Client: My target is a bacterial dihydrofolate reductase, the enzyme that makes tetrahydrofolate.

Target sequence: MANNRVIGLNNTMPWHLPGDLQHFKKVTTGKPVIMGRKTFESIGRPLPGRRNIIITRNSQYQATGIEIVTTPEAALNLVTDVEEVMIIGGGNIYQQFLESAQRLYLTFIDLDVEGDTQFPDYEKVATWQVKDEIQMAADEKNQYSHKFVTLYKNP

Starting minibinder: SKLRRLGYYVEDIIELGLEGAEDKKEAEYYRKVLKEKIKKVLKENSKSDDTKEVYQKFLDSLSDDERKEFDSRLKRFNAFSQASSGQFLLMIHQ

Predicted starting complex, target first:
Amino acid sequence: MANNRVIGLNNTMPWHLPGDLQHFKKVTTGKPVIMGRKTFESIGRPLPGRRNIIITRNSQYQATGIEIVTTPEAALNLVTDVEEVMIIGGGNIYQQFLESAQRLYLTFIDLDVEGDTQFPDYEKVATWQVKDEIQMAADEKNQYSHKFVTLYKNP
Amino acid sequence: SKLRRLGYYVEDIIELGLEGAEDKKEAEYYRKVLKEKIKKVLKENSKSDDTKEVYQKFLDSLSDDERKEFDSRLKRFNAFSQASSGQFLLMIHQ
Repeated sequence: MANNRVIGLNNTMPWHLPGDLQHFKKVTTGKPVIMGRKTFESIGRPLPGRRNIIITRNSQYQATGIEIVTTPEAALNLVTDVEEVMIIGGGNIYQQFLESAQRLYLTFIDLDVEGDTQFPDYEKVATWQVKDEIQMAADEKNQYSHKFVTLYKNP
Repeated sequence: SKLRRLGYYVEDIIELGLEGAEDKKEAEYYRKVLKEKIKKVLKENSKSDDTKEVYQKFLDSLSDDERKEFDSRLKRFNAFSQASSGQFLLMIHQ
């Protein structure tokens, strides 16, 4: 997320950081991912190497290589036997899972940019402990310095 | 340096369209064609400071089918980038 928790626009991406996309793949590969239908349709195909679970109110919705559920609770019931399940959005999906989240994998980007979408105010929901932090310098491909932070929910 | 970043940006959009493609031969065809066109436009405009104008020249160089494919890859690219920027994880602890 950029400064002020900005995570994007409905019509444009406010930044290009290949290093963040590589980190996303590293963190999510081999783990179930949960997303909204609009996010899945924008991606256009299942994420490879991951179990894809789509939340939609349309119980007849189906596509090759995905699992469909109609509620957040139903999504979590599909993954009770795994150590980690990843919520990858969009913004409404983040809000629905925020209270249940035990870990946050956040990218903080050193960028002031205007946007119409923010990551939820996670500090209002719980107290968090920094477990890991990796600073990444700007370079030829990554225009902005950024850091990867892992937060654990305090008991 | 601005034109180099535009090149990297467009190439990343193009490459993302290969991942998980149902028709790998068609996906590879468009990868090659789109990469050649962005390289050509960047070379022909190497002295320009207006990256928005150069990007538009690239888009204008595409056939209808090529433009449709690029726009589809751009949509996927934006969805992946937005998902990675969202960073919300639920742990089910054993």

What is the site like?

Consultant: It offers polar loops to the binder's first helix, a partly hydrophobic surface to its fourth helix, and backbone pairing and nonpolar side chains to a strand near its C-terminus. None of these binders has been made or assayed, so structures and outcomes alike are computed. Each trial is compared with the working design, the best so far.

Client: Would the Ala21→Gln variant be a stronger or a weaker candidate for binding?

Consultant: Weaker, by prediction. Binder Ala21 sits in the loop after the first helix, grazing target Arg45. The variant has no reliable pose, so contacts cannot explain the loss.

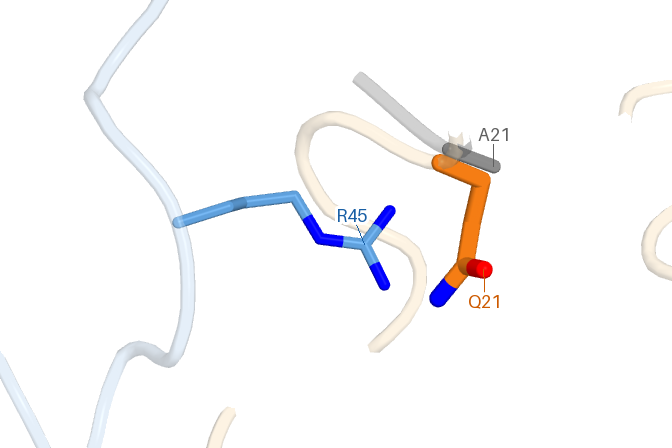
Ala21→Gln laid onto the earlier pose, with the old side chain gray, the new one orange and target Arg45 blue. Throughout, dashed lines are the polar contacts of just the one model drawn; the text follows the consensus of the predictions, so the two can differ.

Client: Can I order Phe88→Met + His93→Asn without worrying about losing binding?

Consultant: Yes, predicted binding improves, and both enter the working design. On the binder's strand, Met88 keeps phenylalanine's hydrophobic contacts, including target Ile87, Tyr94 and Leu104, and adds Ala101. In the tail, His93 only brushes target Glu83, whereas Asn93 hydrogen-bonds to the backbone of target Thr80 and Val82. Either flexible packing or the new bonds could be responsible.

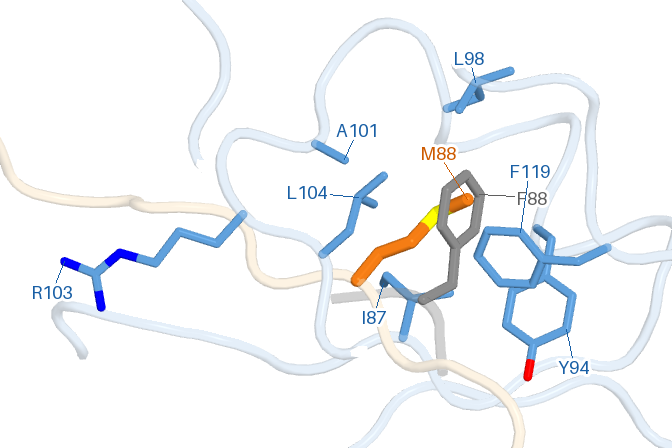
Phe88→Met among target Ile87, Tyr94, Leu98, Ala101 and Leu104.

Client: Explain what Glu19→Ile + Ser84→Ile does to binding.

Consultant: It severely impairs predicted binding, leaving no dependable pose. Binder loop residue Glu19 forms a salt bridge with target Lys25, and Ser84, in the fourth helix, hydrogen-bonds to target Asp20. Isoleucine's side chain can do neither, though the blame cannot be divided here.

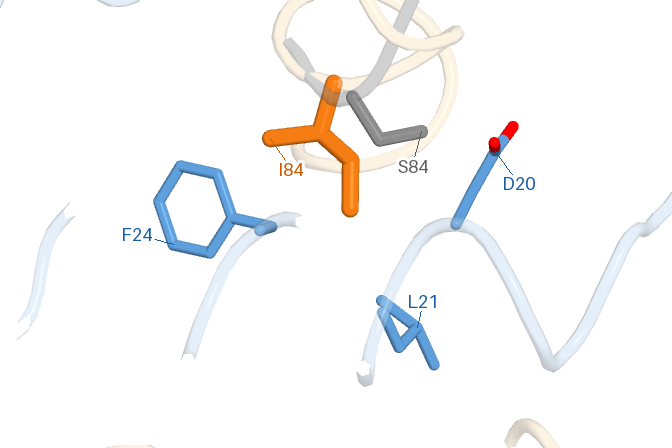
Ser84→Ile beside target Asp20, Leu21 and Phe24.

Client: Tell me plainly whether Glu19→Asn helps or harms binding.

Consultant: Harms, the prediction says. Besides pairing with target Lys25, binder Glu19 rests against target Pro48 and makes a backbone hydrogen bond to Arg45. Asparagine merely skims that arginine, probably lacking the charge and reach to hold this loop in place.

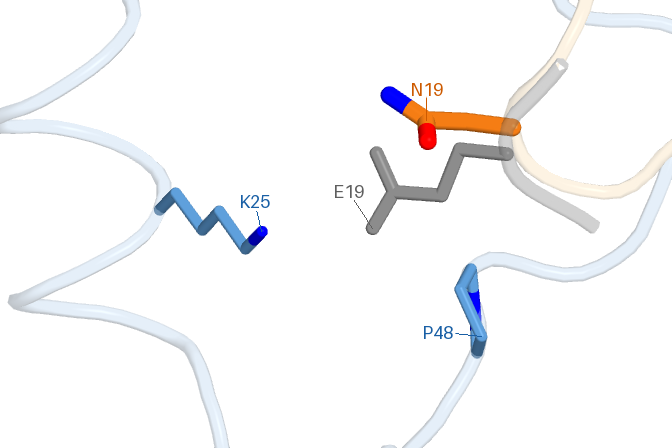
Glu19→Asn near target Lys25 and Pro48.

Client: Would Gly20→Ala make a stronger or a weaker candidate?

Consultant: Weaker, as modelled. Either residue only grazes target Arg45, but neighbouring binder Glu19 loses its hold on target Arg45 and Pro48. The loop may need a backbone shape that glycine adopts more easily.

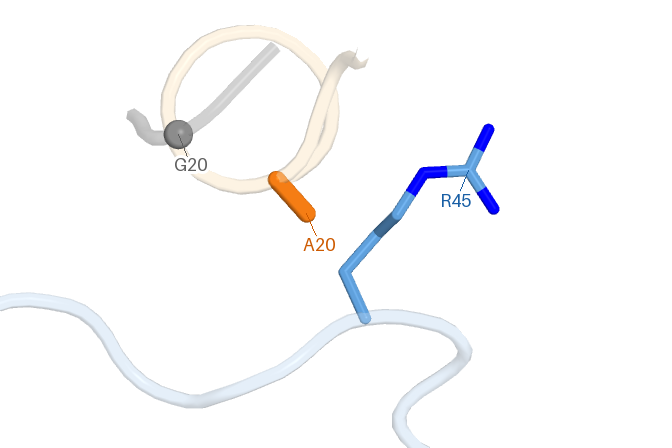
Gly20→Ala beside target Arg45.

Client: Can I order Tyr8→His + Ile92→Trp without losing binding?

Consultant: No, binding is expected to drop. In the binder's first helix, His8 still touches target Lys141 but loses tyrosine's hydrogen bond to Glu140. In the tail, Trp92 keeps the backbone pairing with target Glu83 but gives up isoleucine's packing against Val79 and Val85. Either loss could matter.

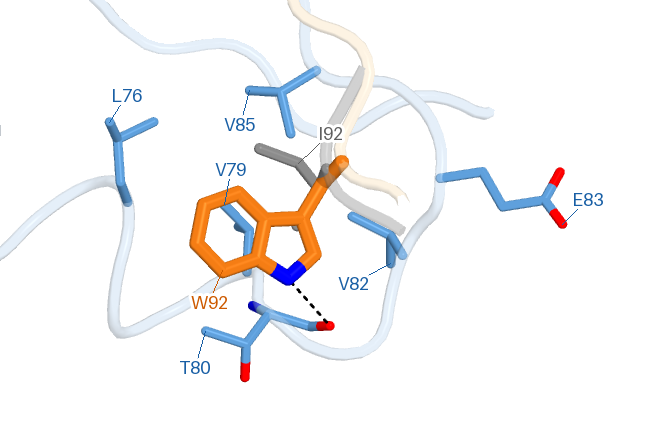
Ile92→Trp among target Val79, Thr80, Glu83 and Val85.

Client: Explain what Leu90→Phe does to binding.

Consultant: It impairs computed binding. Binder Leu90 extends from the strand toward target Leu76, Ile87, Phe97, Ser100 and Ala101. Phenylalanine retains only Leu76 and Ser100 from that group, suggesting that a rigid ring fits poorly despite being hydrophobic.

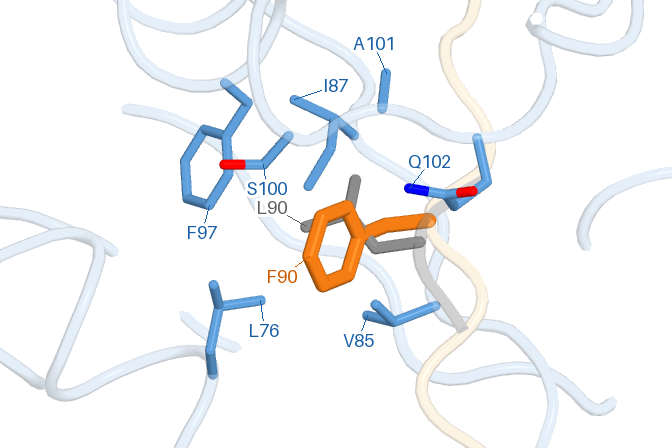
Leu90→Phe among target Leu76, Ile87, Phe97 and Ser100.

Client: Plainly, does Ser84→Ala help or harm?

Consultant: It helps predicted binding and joins the working design. Binder Ala84 loses serine's hydrogen bond to target Asp20 but keeps the packing against Asp20 and Phe24 and the backbone bond to Thr107. No new contact explains the gain. Alanine's preference for helices, or the lower cost of burying it, may contribute.

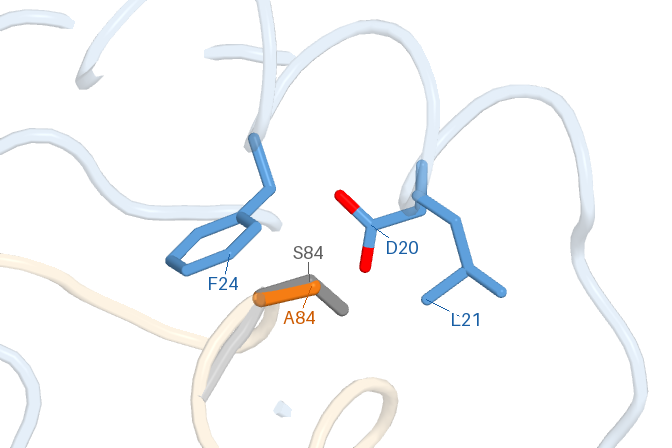
Ser84→Ala beside target Asp20, Leu21 and Phe24.

Client: Would Met88→Ala be a stronger or a weaker candidate?

Consultant: Weaker, according to the prediction. Binder Ala88 still pairs with the backbone of target Ile87, but all of methionine's packing disappears. This hydrophobic pocket seems to need a side chain long enough to fill it.

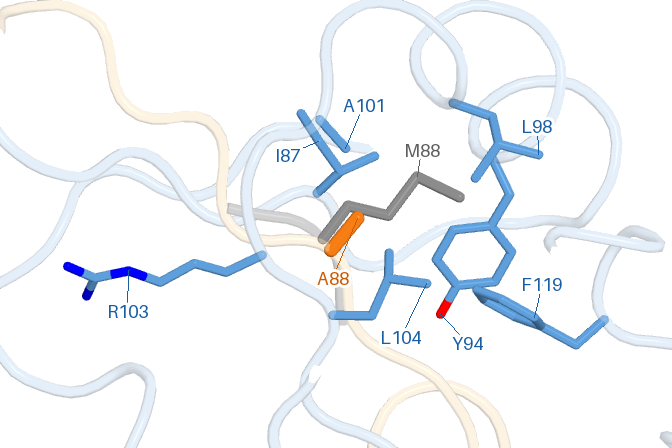
Met88→Ala among target Ile87, Tyr94, Leu98, Leu104 and Phe119.

Client: Can I order Lys75→Arg + Ala79→Leu without risking binding?

Consultant: No, predicted binding falls sharply. In the binder's fourth helix, Lys75 lies against target Ser42, and Ala79 against target Ser42 and Ile43. Arginine finds no lasting partner, and leucine scarcely meets Ser42. Extra bulk may keep the helix from seating, but neither replacement is tried alone.

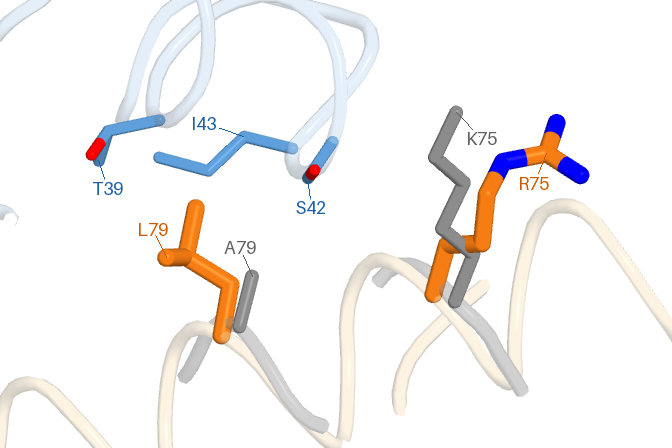
Lys75→Arg + Ala79→Leu near target Thr39, Ser42 and Ile43.

Client: Explain what Gly20→Pro does to binding.

Consultant: It greatly impairs modelled binding. Binder Gly20 has only a glancing contact with target Arg45, and the proline variant cannot be placed reliably. Since alanine also does worse here, I infer that glycine's backbone freedom matters, and proline restricts it most.

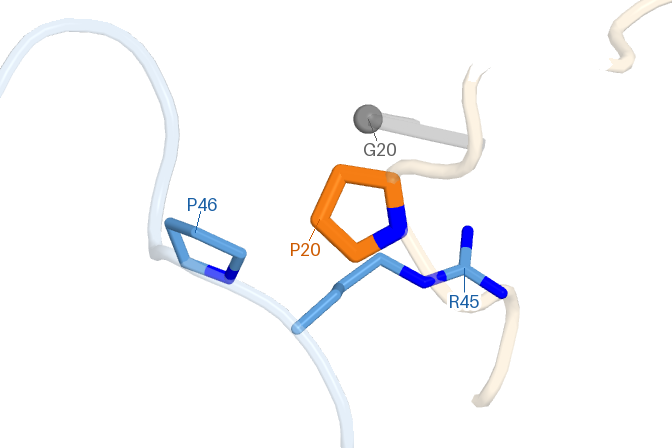
Gly20→Pro laid onto the earlier pose, near target Arg45 and Pro46.

Client: Tell me plainly whether Leu89→Ile helps or harms.

Consultant: Neither, really: predicted binding is about the same, and the working design keeps leucine. On the strand, binder Leu89 touches target Glu84, Met86, Arg103 and Tyr105 and pairs with the backbone of Gln102 and Arg103. Isoleucine touches target Leu104 instead. The contacts do not explain why so much change costs so little.

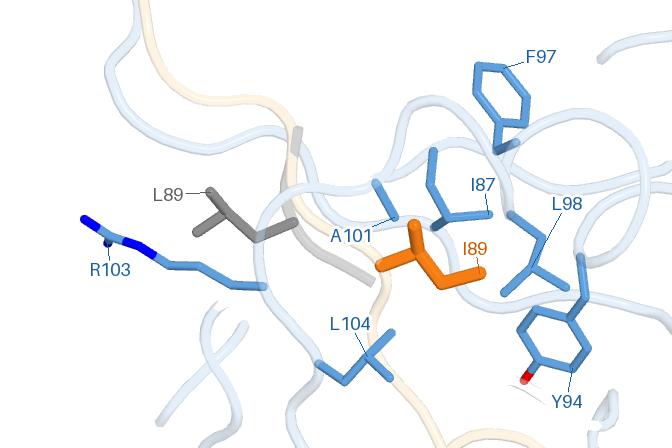
Leu89→Ile with target Ile87, Tyr94, Arg103 and Leu104.

Client: Would Tyr8→His + Ser85→His be stronger or weaker?

Consultant: Much weaker, as computed. At the end of the binder's fourth helix, His85 keeps serine's contacts with target Met1, Ile7 and Thr107 and adds hydrogen bonds to Trp15 and Asp20. Binder His8 again loses target Glu140, making it a suspect, though never an isolated one. Added hydrogen bonds do not guarantee a better design.

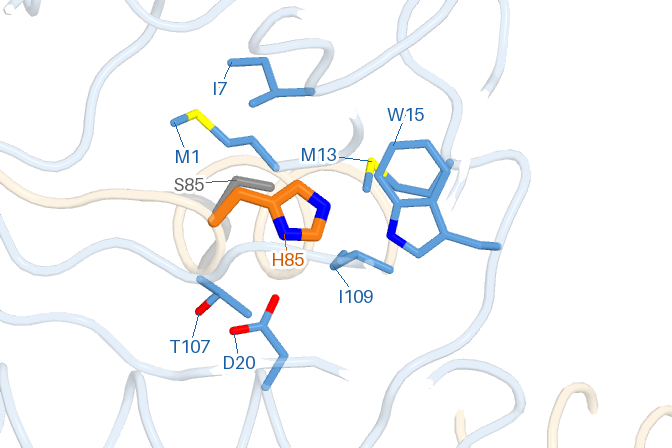
Ser85→His among target Met1, Ile7, Trp15, Asp20 and Thr107.

Client: Can I order Ala21→Gln + Gln94→His without losing binding?

Consultant: No, expect binding to drop. Binder Gln21 loses alanine's light touch on target Arg45, while the binder's last residue has no stable contact as either glutamine or histidine. The earlier result for Ala21→Gln alone points toward that replacement, but these contacts explain little.

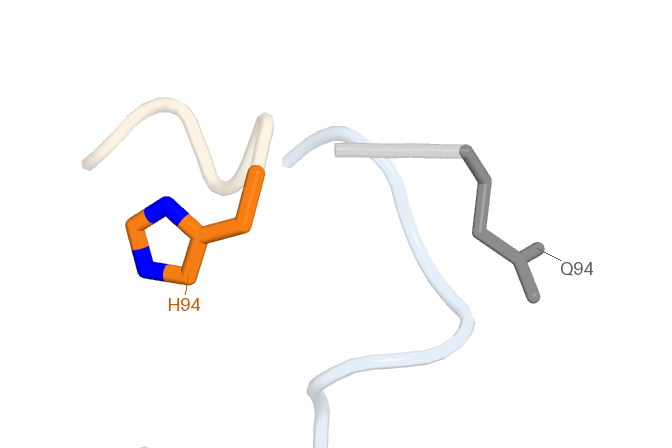
Gln94→His with the old binder laid onto the new pose and no target residue close enough to draw.

Client: Explain what Leu90→Arg does to binding.

Consultant: It badly impairs predicted binding. Binder Arg90 keeps the backbone pairing with target Val85, but of leucine's packing partners only target Leu76 remains. A charge is probably costly in such nonpolar surroundings.

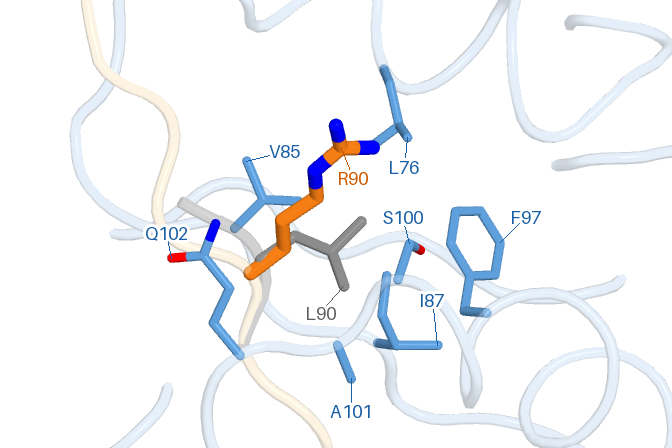
Leu90→Arg among target Leu76, Val85, Ile87 and Phe97.

Client: Tell me plainly, does Phe80→Ile help or harm?

Consultant: It helps, by prediction, and the working design takes it on. In the binder's fourth helix, both residues nestle against target Phe24, Ile43 and Leu47. Elsewhere, binder Leu16 gains a backbone hydrogen bond to target Arg45. The smaller side chain may let the binder settle better while covering the same hydrophobic patch.

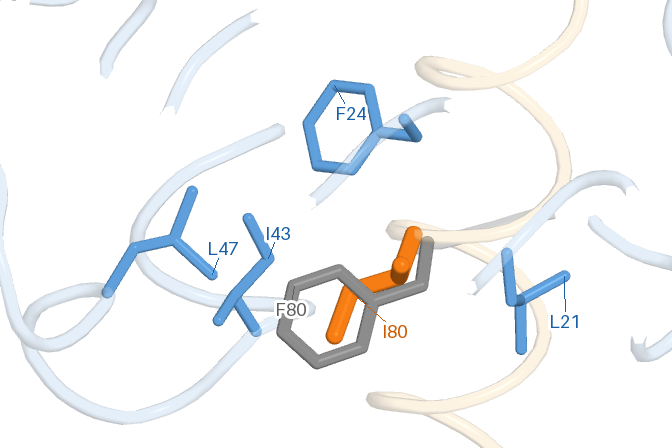
Phe80→Ile among target Leu21, Phe24, Ile43 and Leu47.

Client: Would Arg76→Val + Ile92→Lys be a stronger or a weaker candidate?

Consultant: Far weaker, as modelled. In the binder's fourth helix, Val76 removes a positive charge near target Arg45 and still touches Ile43, but loses arginine's hydrogen bonds to the backbone of target Ser42 and Ile43. Binder Lys92, like tryptophan before it, loses target Val79 and Val85, although it gains Val82. Both replacements may contribute.

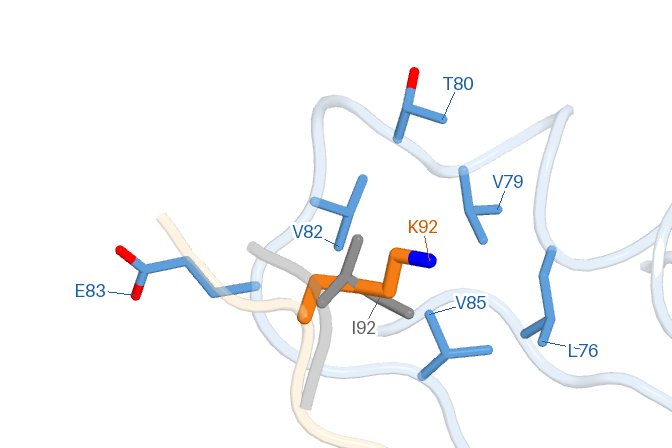
Ile92→Lys among target Val79, Thr80, Val82, Glu83 and Val85.

Client: Can I order Leu18→Glu + Leu90→Glu without worrying about binding?

Consultant: No, a large drop is predicted. At the end of the binder's first helix, Glu18 makes a backbone hydrogen bond to target Arg45, which leucine only brushes. Binder Glu90 leaves leucine's hydrophobic pocket, forms salt bridges with target Lys31 and Arg103, and takes up partners of binder Leu89. That suggests a shifted strand whose new bonds do not repay the lost packing, though the two replacements are not separated.

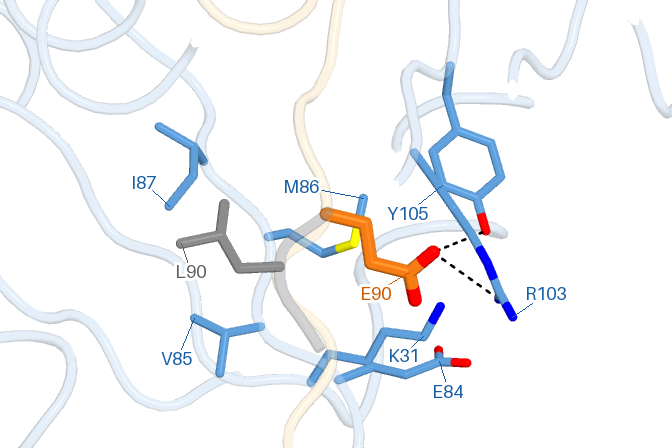
Leu90→Glu with target Lys31, Glu84, Met86, Arg103 and Tyr105.

Client: Which design comes out best overall?

Consultant: The one carrying Phe80→Ile + Ser84→Ala + Phe88→Met + His93→Asn. Its predicted binding is far better than the starting design's, and its interface is modelled with confidence.

Its sequence: SKLRRLGYYVEDIIELGLEGAEDKKEAEYYRKVLKEKIKKVLKENSKSDDTKEVYQKFLDSLSDDERKEFDSRLKRFNAISQAASGQMLLMINQ

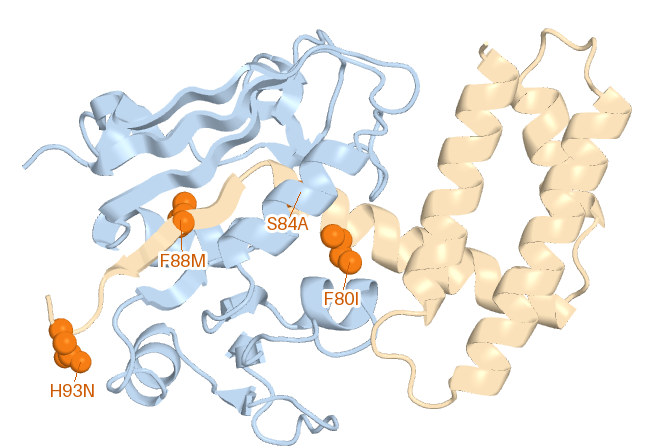
The whole final complex, with the target pale blue, the binder pale orange and side chains that differ from the start as orange spheres.

Client: What does this target want from a binder?

Consultant: The predictions favor a strand that pairs with the target's backbone and fills the adjoining hydrophobic pockets. On the binder, that means a long nonpolar residue such as methionine at 88, leucine at 90, and either leucine or isoleucine at 89. Ile92 and Asn93 appear to secure the tail, though their evidence comes from paired replacements.

In the binder's fourth helix, they favor isoleucine over phenylalanine at 80 and alanine over serine at 84. With less certainty, they support a small residue at 79 and the hydrogen bonds of Arg76, along with Tyr8 in the first helix. The loop after that first helix does best with Glu19 reaching target Lys25, followed by flexible glycine and small alanine.

They argue against charge or an aromatic ring at binder position 90, a very short side chain at 88, loss of the acid at 19, and a stiffer or bulkier loop at 20 and 21.